Building an antibody Fv against an acyl carrier protein, round by round

Our target was an acyl carrier protein from Hyphomicrobiales, one of the small proteins that ferry growing acyl chains during lipid synthesis. The binder was an antibody Fv, a VH domain paired with a VL domain, and its residues are numbered straight along each chain.

Target sequence: MIDRIRALLEQQPMISLDFSTITDDTNLYDAGLTSFATVQVMLALEEEFNIEFPEAMLTRRTFSSLSNVADAVSRLTQQAA

Starting design: VH: EVKLLESGPGLVAPSESLSITCTISGFSLTEFGVSWIRQPPGKGLEWLGVIDEDGNTYFNSLFKSRLSITRDNSKSQVFLEMDSLQTDDTAMYYCAKVLLLEEGHYWGQGTSVTVSS VL: EIVMTQSPKFMSTSIGDRVNITCKATQNIRFLVTWYQQKPGQSPQALIFLASKRFTGVPARFTGSGSGTDFTLTINNVKSEDLADYFCLQFKSLSLTFGSGTKLEIK

The predicted pose of the binder on its target:
């Protein structure tokens, strides 16, 4: 799950993060994730995993690390099943 | 206190270039991006583009060929350049701090630009 | 390009009325909509984000609803200070677009 998310985010042209320095628990906002890029991360994840983030999950915490993103995606993929 | 203030030429001749400066205070350009929006007289709002916290720019596709957005972080300034102005480019021009998923939206007062010979 | 079509373009109403302003998107934009109010002679002010969340300080009589392609801003118990233009903004695409606008007048 996390490896697939990492690969997806590395492909996004508007994300300027250096993924060679990012661990699963690195705070992505501290590493340079922008507010504008967060919207694009959400949309890319929705397309890749065929999920929809509910409004309640649209918090800074949800997108603050690869681990947190993977937890949210896992919950949503289980609910969609 | 977050403030944005636009400063522009007021009057521009047709086919000339427009240069507008947005001076910000209360936040750092490395923390939040700045968007440019315009409003022709008596008409609606048109989003022009943004420079984000990392210095990346994104433009409205209808204007992309004529627009440039740059910044000077040490002066807390963002610059809008627009080429080949015509009379239908007459508008109020705003800079704004816009957060898409959060509160904290702030707009400047705008600067009026008239394109006329 | 995602086009946001607002209706009505103009509305005249009375104090105390309930007003609905709609935006329709040309494609599914989920709930990625912000609503703005622009009072005469002023810059726009944000009212609602993520289709339904009020900004701090916005009166509870302003509510946002909808998802997908159809969105509504509702003003309950209209007051004289609500005389303004209202705009929706979509931010699903990198090329953000505003709705065409709704002018609300108070009788």

The starting design sat over a greasy patch of the target edged with charge. From VH, Val50 and Leu100 rested on target Phe36, and Leu100 also met target Val39. Asp52, Glu53 and Asp54 lined up along target Thr34, with Asp54 hydrogen bonding to target Ser16, while Glu102 formed a salt bridge with target Arg60. From VL, Phe91 covered target Val39, and Leu94 and Leu96 covered target Phe36. Phe31 and Leu50 reached target Leu58, and Leu32 touched target Met42 and Leu43. Arg30 paired with two target acids, Glu46 and Glu52. No affinity was ever measured for these designs: the structures and the verdicts alike were computed, so treat every one as a prediction.

In each round, one or more mutations were made to the best design so far, which I'll call the parent.

1. Round 1 combined four mutations: Tyr58Thr and Leu100Arg in VH, with Leu50Arg and Ser52Pro in VL. The variant scored below the parent, so the starting design stayed in place. Before the change, VH Leu100 lay against target Phe36 and Val39, VL Leu50 against target Leu58, and VL Ser52 hydrogen bonded to target Glu55. VH Tyr58 made only slight contact. The variant gave no reliable predicted placement, so its new contacts can't be read. One plausible cause is that Arg100 put a positive charge where a greasy side chain had met greasy neighbours, but the four changes were never separated.

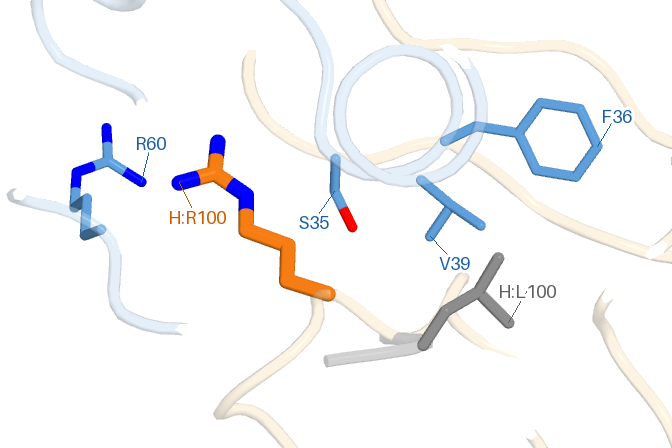
VH Leu100Arg, with the old side chain in gray, the new one in orange and target residues Ser35, Phe36, Val39 and Arg60 in blue. Throughout, dashed lines are the polar contacts of just the one model drawn; only those that persist from model to model count as bonds in the text.

2. Round 2 made a single mutation, VH Asp54Asn, in the loop facing target Thr34. It scored above the parent and became the new parent. The old Asp54 had hydrogen bonded to target Ser16 and rested on Thr34. Asn54 gave up both and hydrogen bonded instead to the backbone of target Gly32. Nearby, VL Leu50 picked up contact with target Glu55, while VH Glu53 lost a hydrogen bond to the backbone of target Ser35. Asn is nearly the same size as Asp but uncharged, so losing the negative charge may have helped against a target this rich in acids.

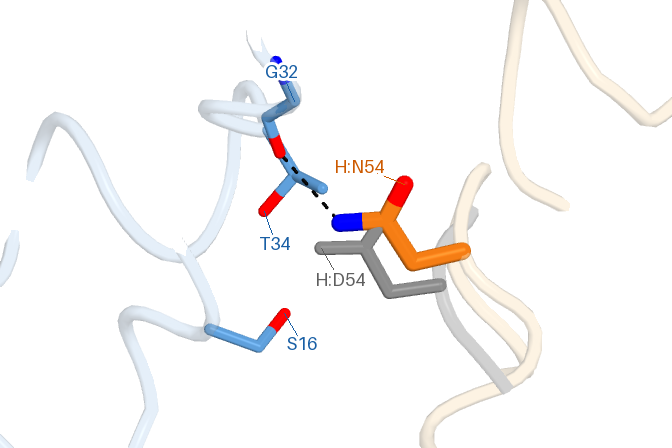
VH Asp54Asn beside target residues Ser16, Gly32 and Thr34.

3. Round 3 took that parent and added Glu53Leu and Tyr58Met in VH, plus Arg30Leu and Phe31Leu in VL. The result scored below the parent and was dropped. The binder settled in a different predicted pose, with VH Leu53 now against target Tyr29 and Arg60. In the parent, VL Arg30 had held target Glu46 through a salt bridge and hydrogen bonded to the backbone of target Phe53, and VL Phe31 had covered target Glu55 and Leu58. The two leucines replacing them merely grazed target Gln40 and Leu43. Losing the positive charge opposite target acids probably hurt, though this round alone couldn't show it.

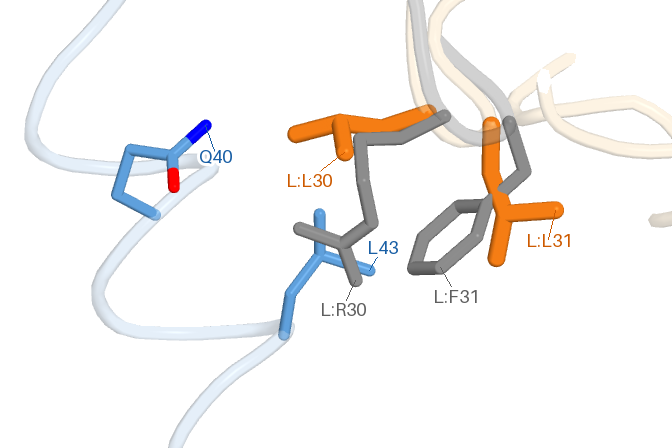
VL Arg30Leu and Phe31Leu, with target residues Gln40 and Leu43.

4. Round 4 brought Glu53Thr and Val98Asn in VH together with Leu32Tyr and Phe91Arg in VL. This one also scored below the parent, which was kept. Again the pose was different. The newcomers did find partners: VH Thr53 hydrogen bonded to target Arg60, VL Tyr32 hydrogen bonded to target Gln40 and touched Val39, and VL Arg91 lay on target Phe36. What disappeared was VL Phe91 against target Val39 and VL Leu32 against target Met42. New contacts, then, did not guarantee a better prediction. A charged Arg in place of aromatic Phe91 is a likely contributor, but no single change can be blamed.

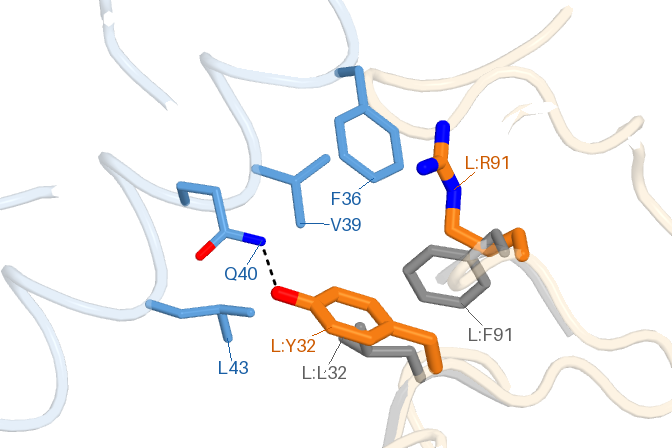
VL Leu32Tyr and Phe91Arg, with target residues Phe36, Val39, Gln40 and Leu43.

5. Round 5 isolated one position with VL Arg30Ile. It scored below the parent, and Arg30 stayed. The arginine had made a salt bridge with target Glu46, lain along Glu52 and hydrogen bonded to the backbone of Phe53. Ile30 only brushed target Leu43 and Glu46, and the hydrogen bond from the VL Lys92 backbone to target Gln40 vanished as well. Here the inference is on firmer ground: an uncharged side chain can't pair with those glutamates.

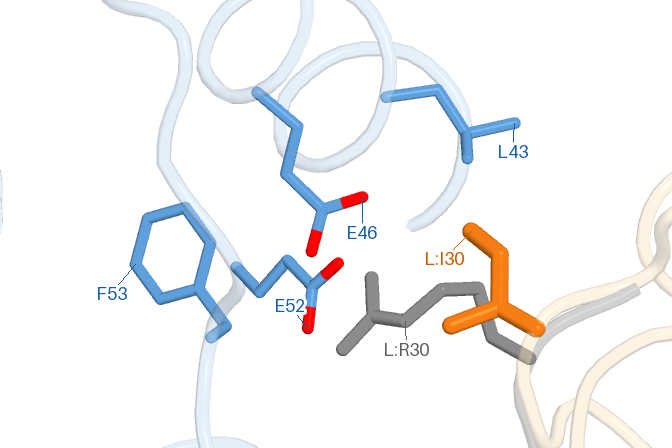
VL Arg30Ile near target residues Leu43, Glu46, Glu52 and Phe53.

6. Round 6 was VH Ser35Gly. It scored level with the parent, neither clearly above nor below, and was not carried forward. Ser35 had made only marginal contact with target Phe36, and Gly35, having no side chain to offer, made none that lasted. VH Val98 moved onto Phe36 instead. With so little contact at stake, a small effect is unsurprising.

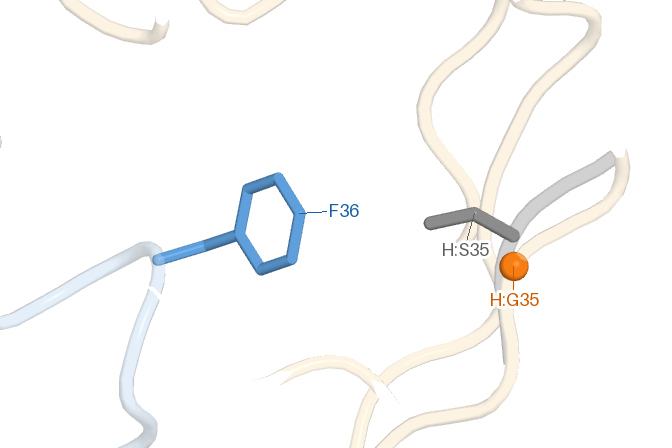
VH Ser35Gly near target residue Phe36.

7. Round 7 joined VH Asp52Gly to three VL mutations, Phe31Lys, Phe91His and Ser93Gly. It scored far below the parent, which held its place. The pose shifted. VH Asp52 lost target Thr34, VL Phe31 lost Glu55 and Leu58, and VL His91 kept only a trace of contact with Val39. VL Arg30, though unmutated, lost its hold on target Glu52 and the Phe53 backbone. VL Leu32 did gain target Leu43. Two aromatic side chains had given way to more polar ones, which may account for part of the fall, but the shares can't be divided.

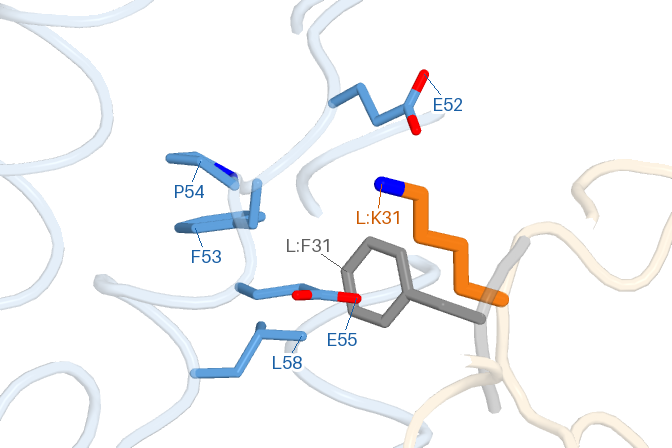
VL Phe31Lys among target residues Glu52, Phe53, Pro54, Glu55 and Leu58.

8. Round 8 put Asn54Leu, Leu99Thr and Leu100Val into VH and Leu94Tyr into VL. The combination scored below the parent and went no further. Leu54 lost the hydrogen bond to the target Gly32 backbone, though it rested on Gly32 and Thr34. Val100 still met target Phe36 and Val39, and added Ser35. VL Tyr94 exchanged target Gln40 for Met14. As the pose shifted, VH Val50 came away from Phe36 and VH Tyr58 from Met14. Leu54 could not replace the polar link Asn54 had made, which may be one reason among several.

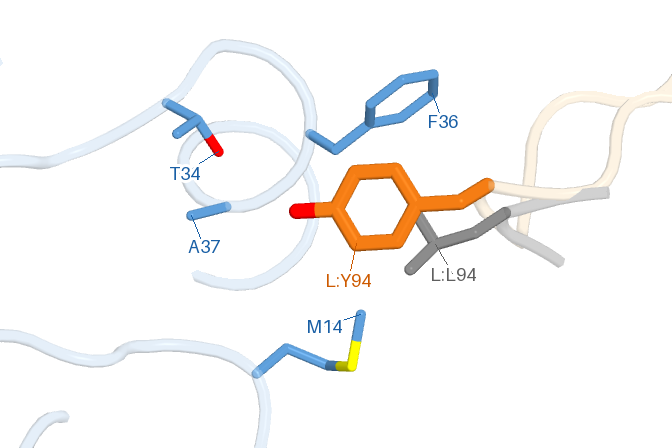
VL Leu94Tyr with target residues Met14, Thr34, Phe36 and Ala37.

9. Round 9 held Ser35Val and Leu100Ile in VH, and Phe91Trp and Leu96Arg in VL. It scored far below the parent, so nothing was kept. The parent's Leu100, Phe91 and Leu96 all sat on the greasy patch formed by target Phe36 and Val39. No trustworthy pose came back for the variant, so we can't say where the new side chains went. A charged Arg96 in place of a leucine facing Phe36 looks the least suited of the four, but that is only a guess from chemistry.

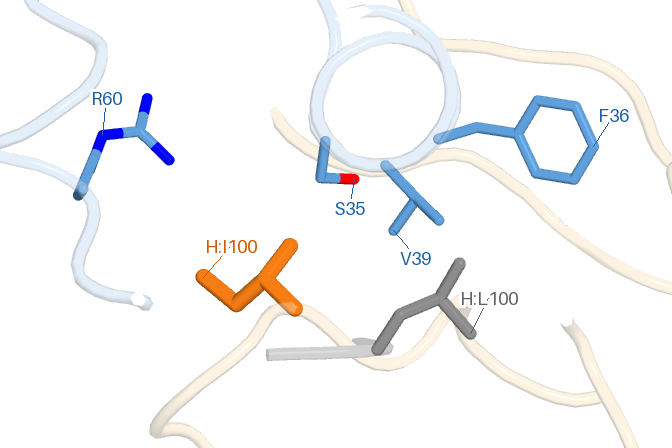
VH Leu100Ile with target residues Ser35, Phe36, Val39 and Arg60.

10. Round 10 was one mutation, VH Leu99Asn. It scored above the parent and replaced it. Leu99 had scarcely met target Ser35, and Asn99 did little more, grazing Ser35 and Arg60. Its neighbours gained more: VH Leu100 now touched Ser35, and VH Leu101 reached target Leu58. A polar side chain plausibly fits better than a greasy one beside a serine and an arginine.

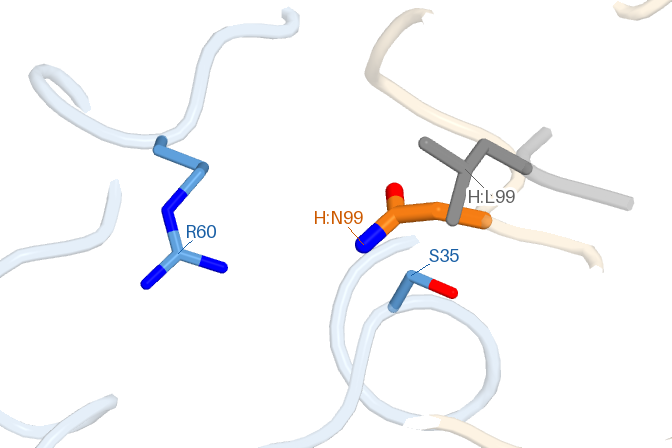
VH Leu99Asn near target residues Ser35 and Arg60.

11. Round 11 tried VL Lys92Tyr by itself. It scored below the parent, so Lys92 remained. Oddly, the position's own contacts were unchanged: before and after, its backbone hydrogen bonded to target Gln40 and its side chain lay on Leu43. Elsewhere, VH Leu100 lost Ser35 and VH Leu101 lost Leu58, the two contacts gained a round earlier, while VH Asn54 gained Thr34 and VL Leu94 gained Met14. The contacts don't settle why the score fell.

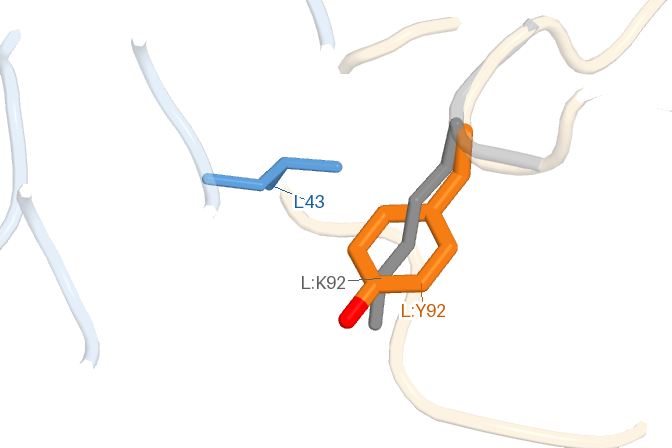
VL Lys92Tyr against target residue Leu43.

12. Round 12 was VL Phe91His. It scored below the parent and was set aside. Phe91 had covered target Val39, whereas His91 hardly reached it. VH Leu100 also lost Ser35, even as VH Glu53 gained hydrogen bonds to that same residue. His is smaller and more polar than Phe, so it probably made a poorer partner for a greasy valine.

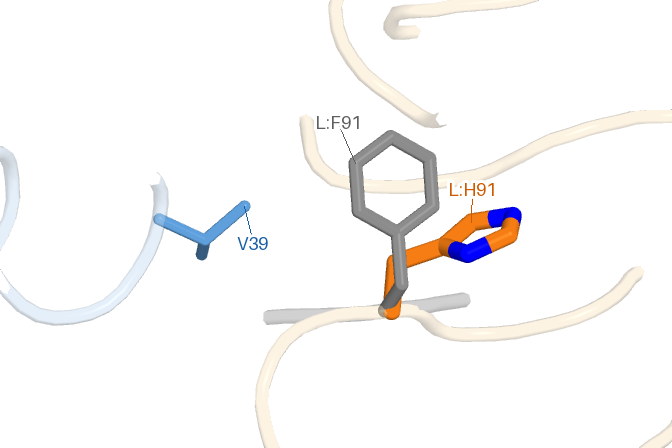
VL Phe91His beside target residue Val39.

13. Round 13 grouped Glu31Asp and Phe32Tyr in VH with Lys53Phe and Lys92Tyr in VL. The group scored above the parent, and all four mutations were carried forward. The two VH residues had no steady target contact before or after. VL Lys53 had only skimmed target Glu55, while Phe53 settled against it. Tyr92 kept the same contacts as Lys92. VL Phe31 also gained Met42, and VL Leu32 gained Leu43. Broader contact from Phe53 may have helped, but the credit belongs to the group, especially since Lys92Tyr had scored lower alone.

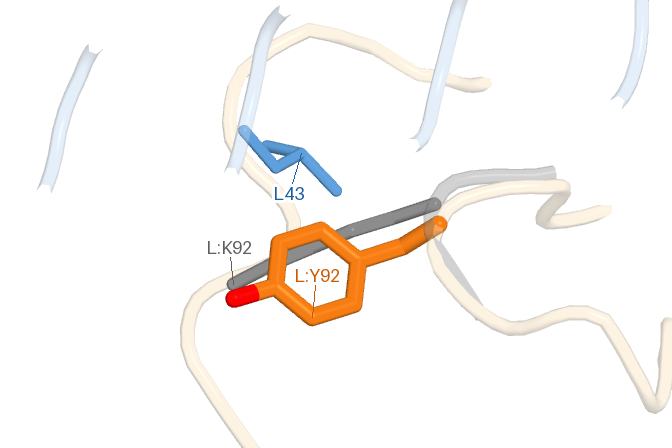
VL Lys92Tyr, now as part of a group, against target residue Leu43.

14. Round 14 set Asn56Leu and Glu102Phe in VH alongside Leu32Ser and Phe91Leu in VL. It scored far below the parent, which stayed. In that parent, VL Leu32 touched target Val39, Met42 and Leu43, and VL Phe91 covered Val39, while VH Asn56 and Glu102 sat at the margins. The variant had no dependable pose. Small, polar Ser32 would be expected to fill that greasy spot poorly, though its share of the loss is unknown.

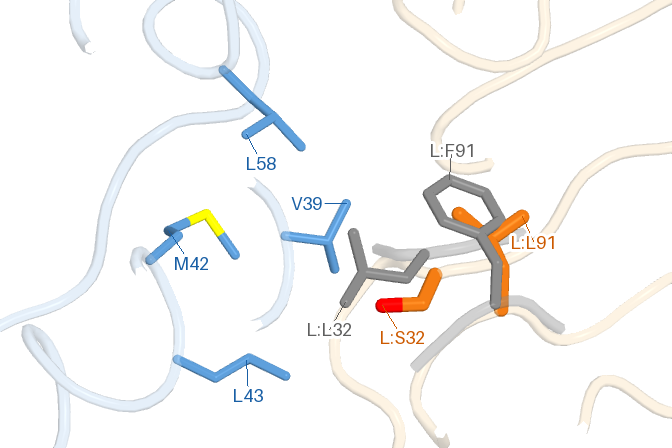
VL Leu32Ser and Phe91Leu with target residues Val39, Met42, Leu43 and Leu58.

15. Round 15 was VL Phe91Trp alone. It scored far below the parent, so Phe91 was retained. Trp91 still lay on target Val39, so the loss wasn't of that contact. Instead, the VH Leu100 backbone lost its hydrogen bond to target Ser35, and VH Leu101 came off Ser35 and Leu58. The larger ring system may have disturbed its surroundings, but the contacts can't prove it.

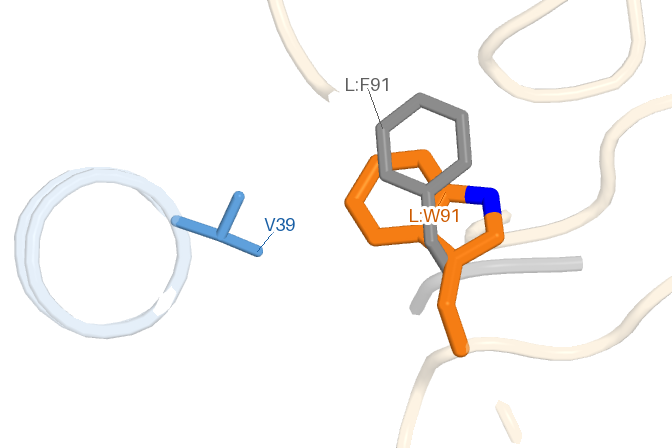
VL Phe91Trp beside target residue Val39.

The overall best was therefore the parent set in round 13. It carried Glu31Asp, Phe32Tyr, Asp54Asn and Leu99Asn in VH, and Lys53Phe and Lys92Tyr in VL. It scored far above the starting design, with moderate confidence in its predicted interface.

Final design: VH: EVKLLESGPGLVAPSESLSITCTISGFSLTDYGVSWIRQPPGKGLEWLGVIDENGNTYFNSLFKSRLSITRDNSKSQVFLEMDSLQTDDTAMYYCAKVNLLEEGHYWGQGTSVTVSS VL: EIVMTQSPKFMSTSIGDRVNITCKATQNIRFLVTWYQQKPGQSPQALIFLASFRFTGVPARFTGSGSGTDFTLTINNVKSEDLADYFCLQFYSLSLTFGSGTKLEIK

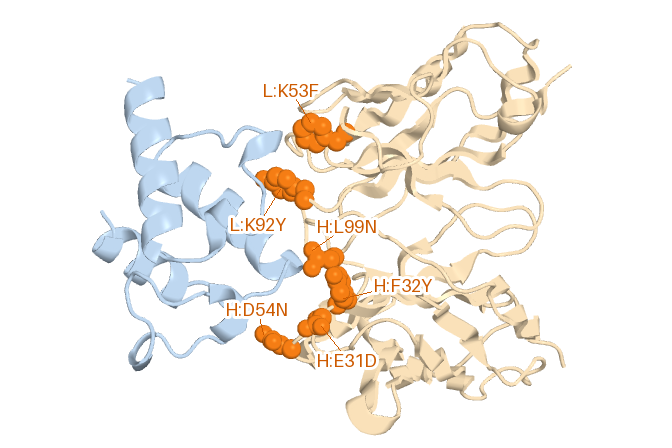
The whole final complex, with the target in pale blue, the binder in pale orange and the side chains that differ from the start as orange spheres.

So what did this target want from a binder? At its centre, the predictions favored greasy side chains over target Phe36, Val39, Met42 and Leu43: VH Val50 and Leu100, with VL Leu32, Phe91, Leu94 and Leu96. VL Phe91 was the clearest case, since His and Trp each scored lower alone. The other replacements in this core were tried only in groups, so avoiding charge or small polar residues there is sensible but less certain.

At the acidic edge, they favored a positive charge at VL 30, where Arg met target Glu46 and Glu52 and Ile alone scored lower. Beside it, aromatic Phe31 spanned target Met42 to Leu58, though its replacements were never isolated.

Along the target's loop from Gly32 to Ser35, polar, uncharged side chains did well: Asn at VH 54 and at VH 99 each scored higher alone. VH 35 tolerated the loss of its side chain. Phe at VL 53 and Tyr at VL 92 are best kept as part of their winning group, because Tyr92 alone scored lower. And a new contact is no promise of a better design: several variants gained some and still scored below their parent.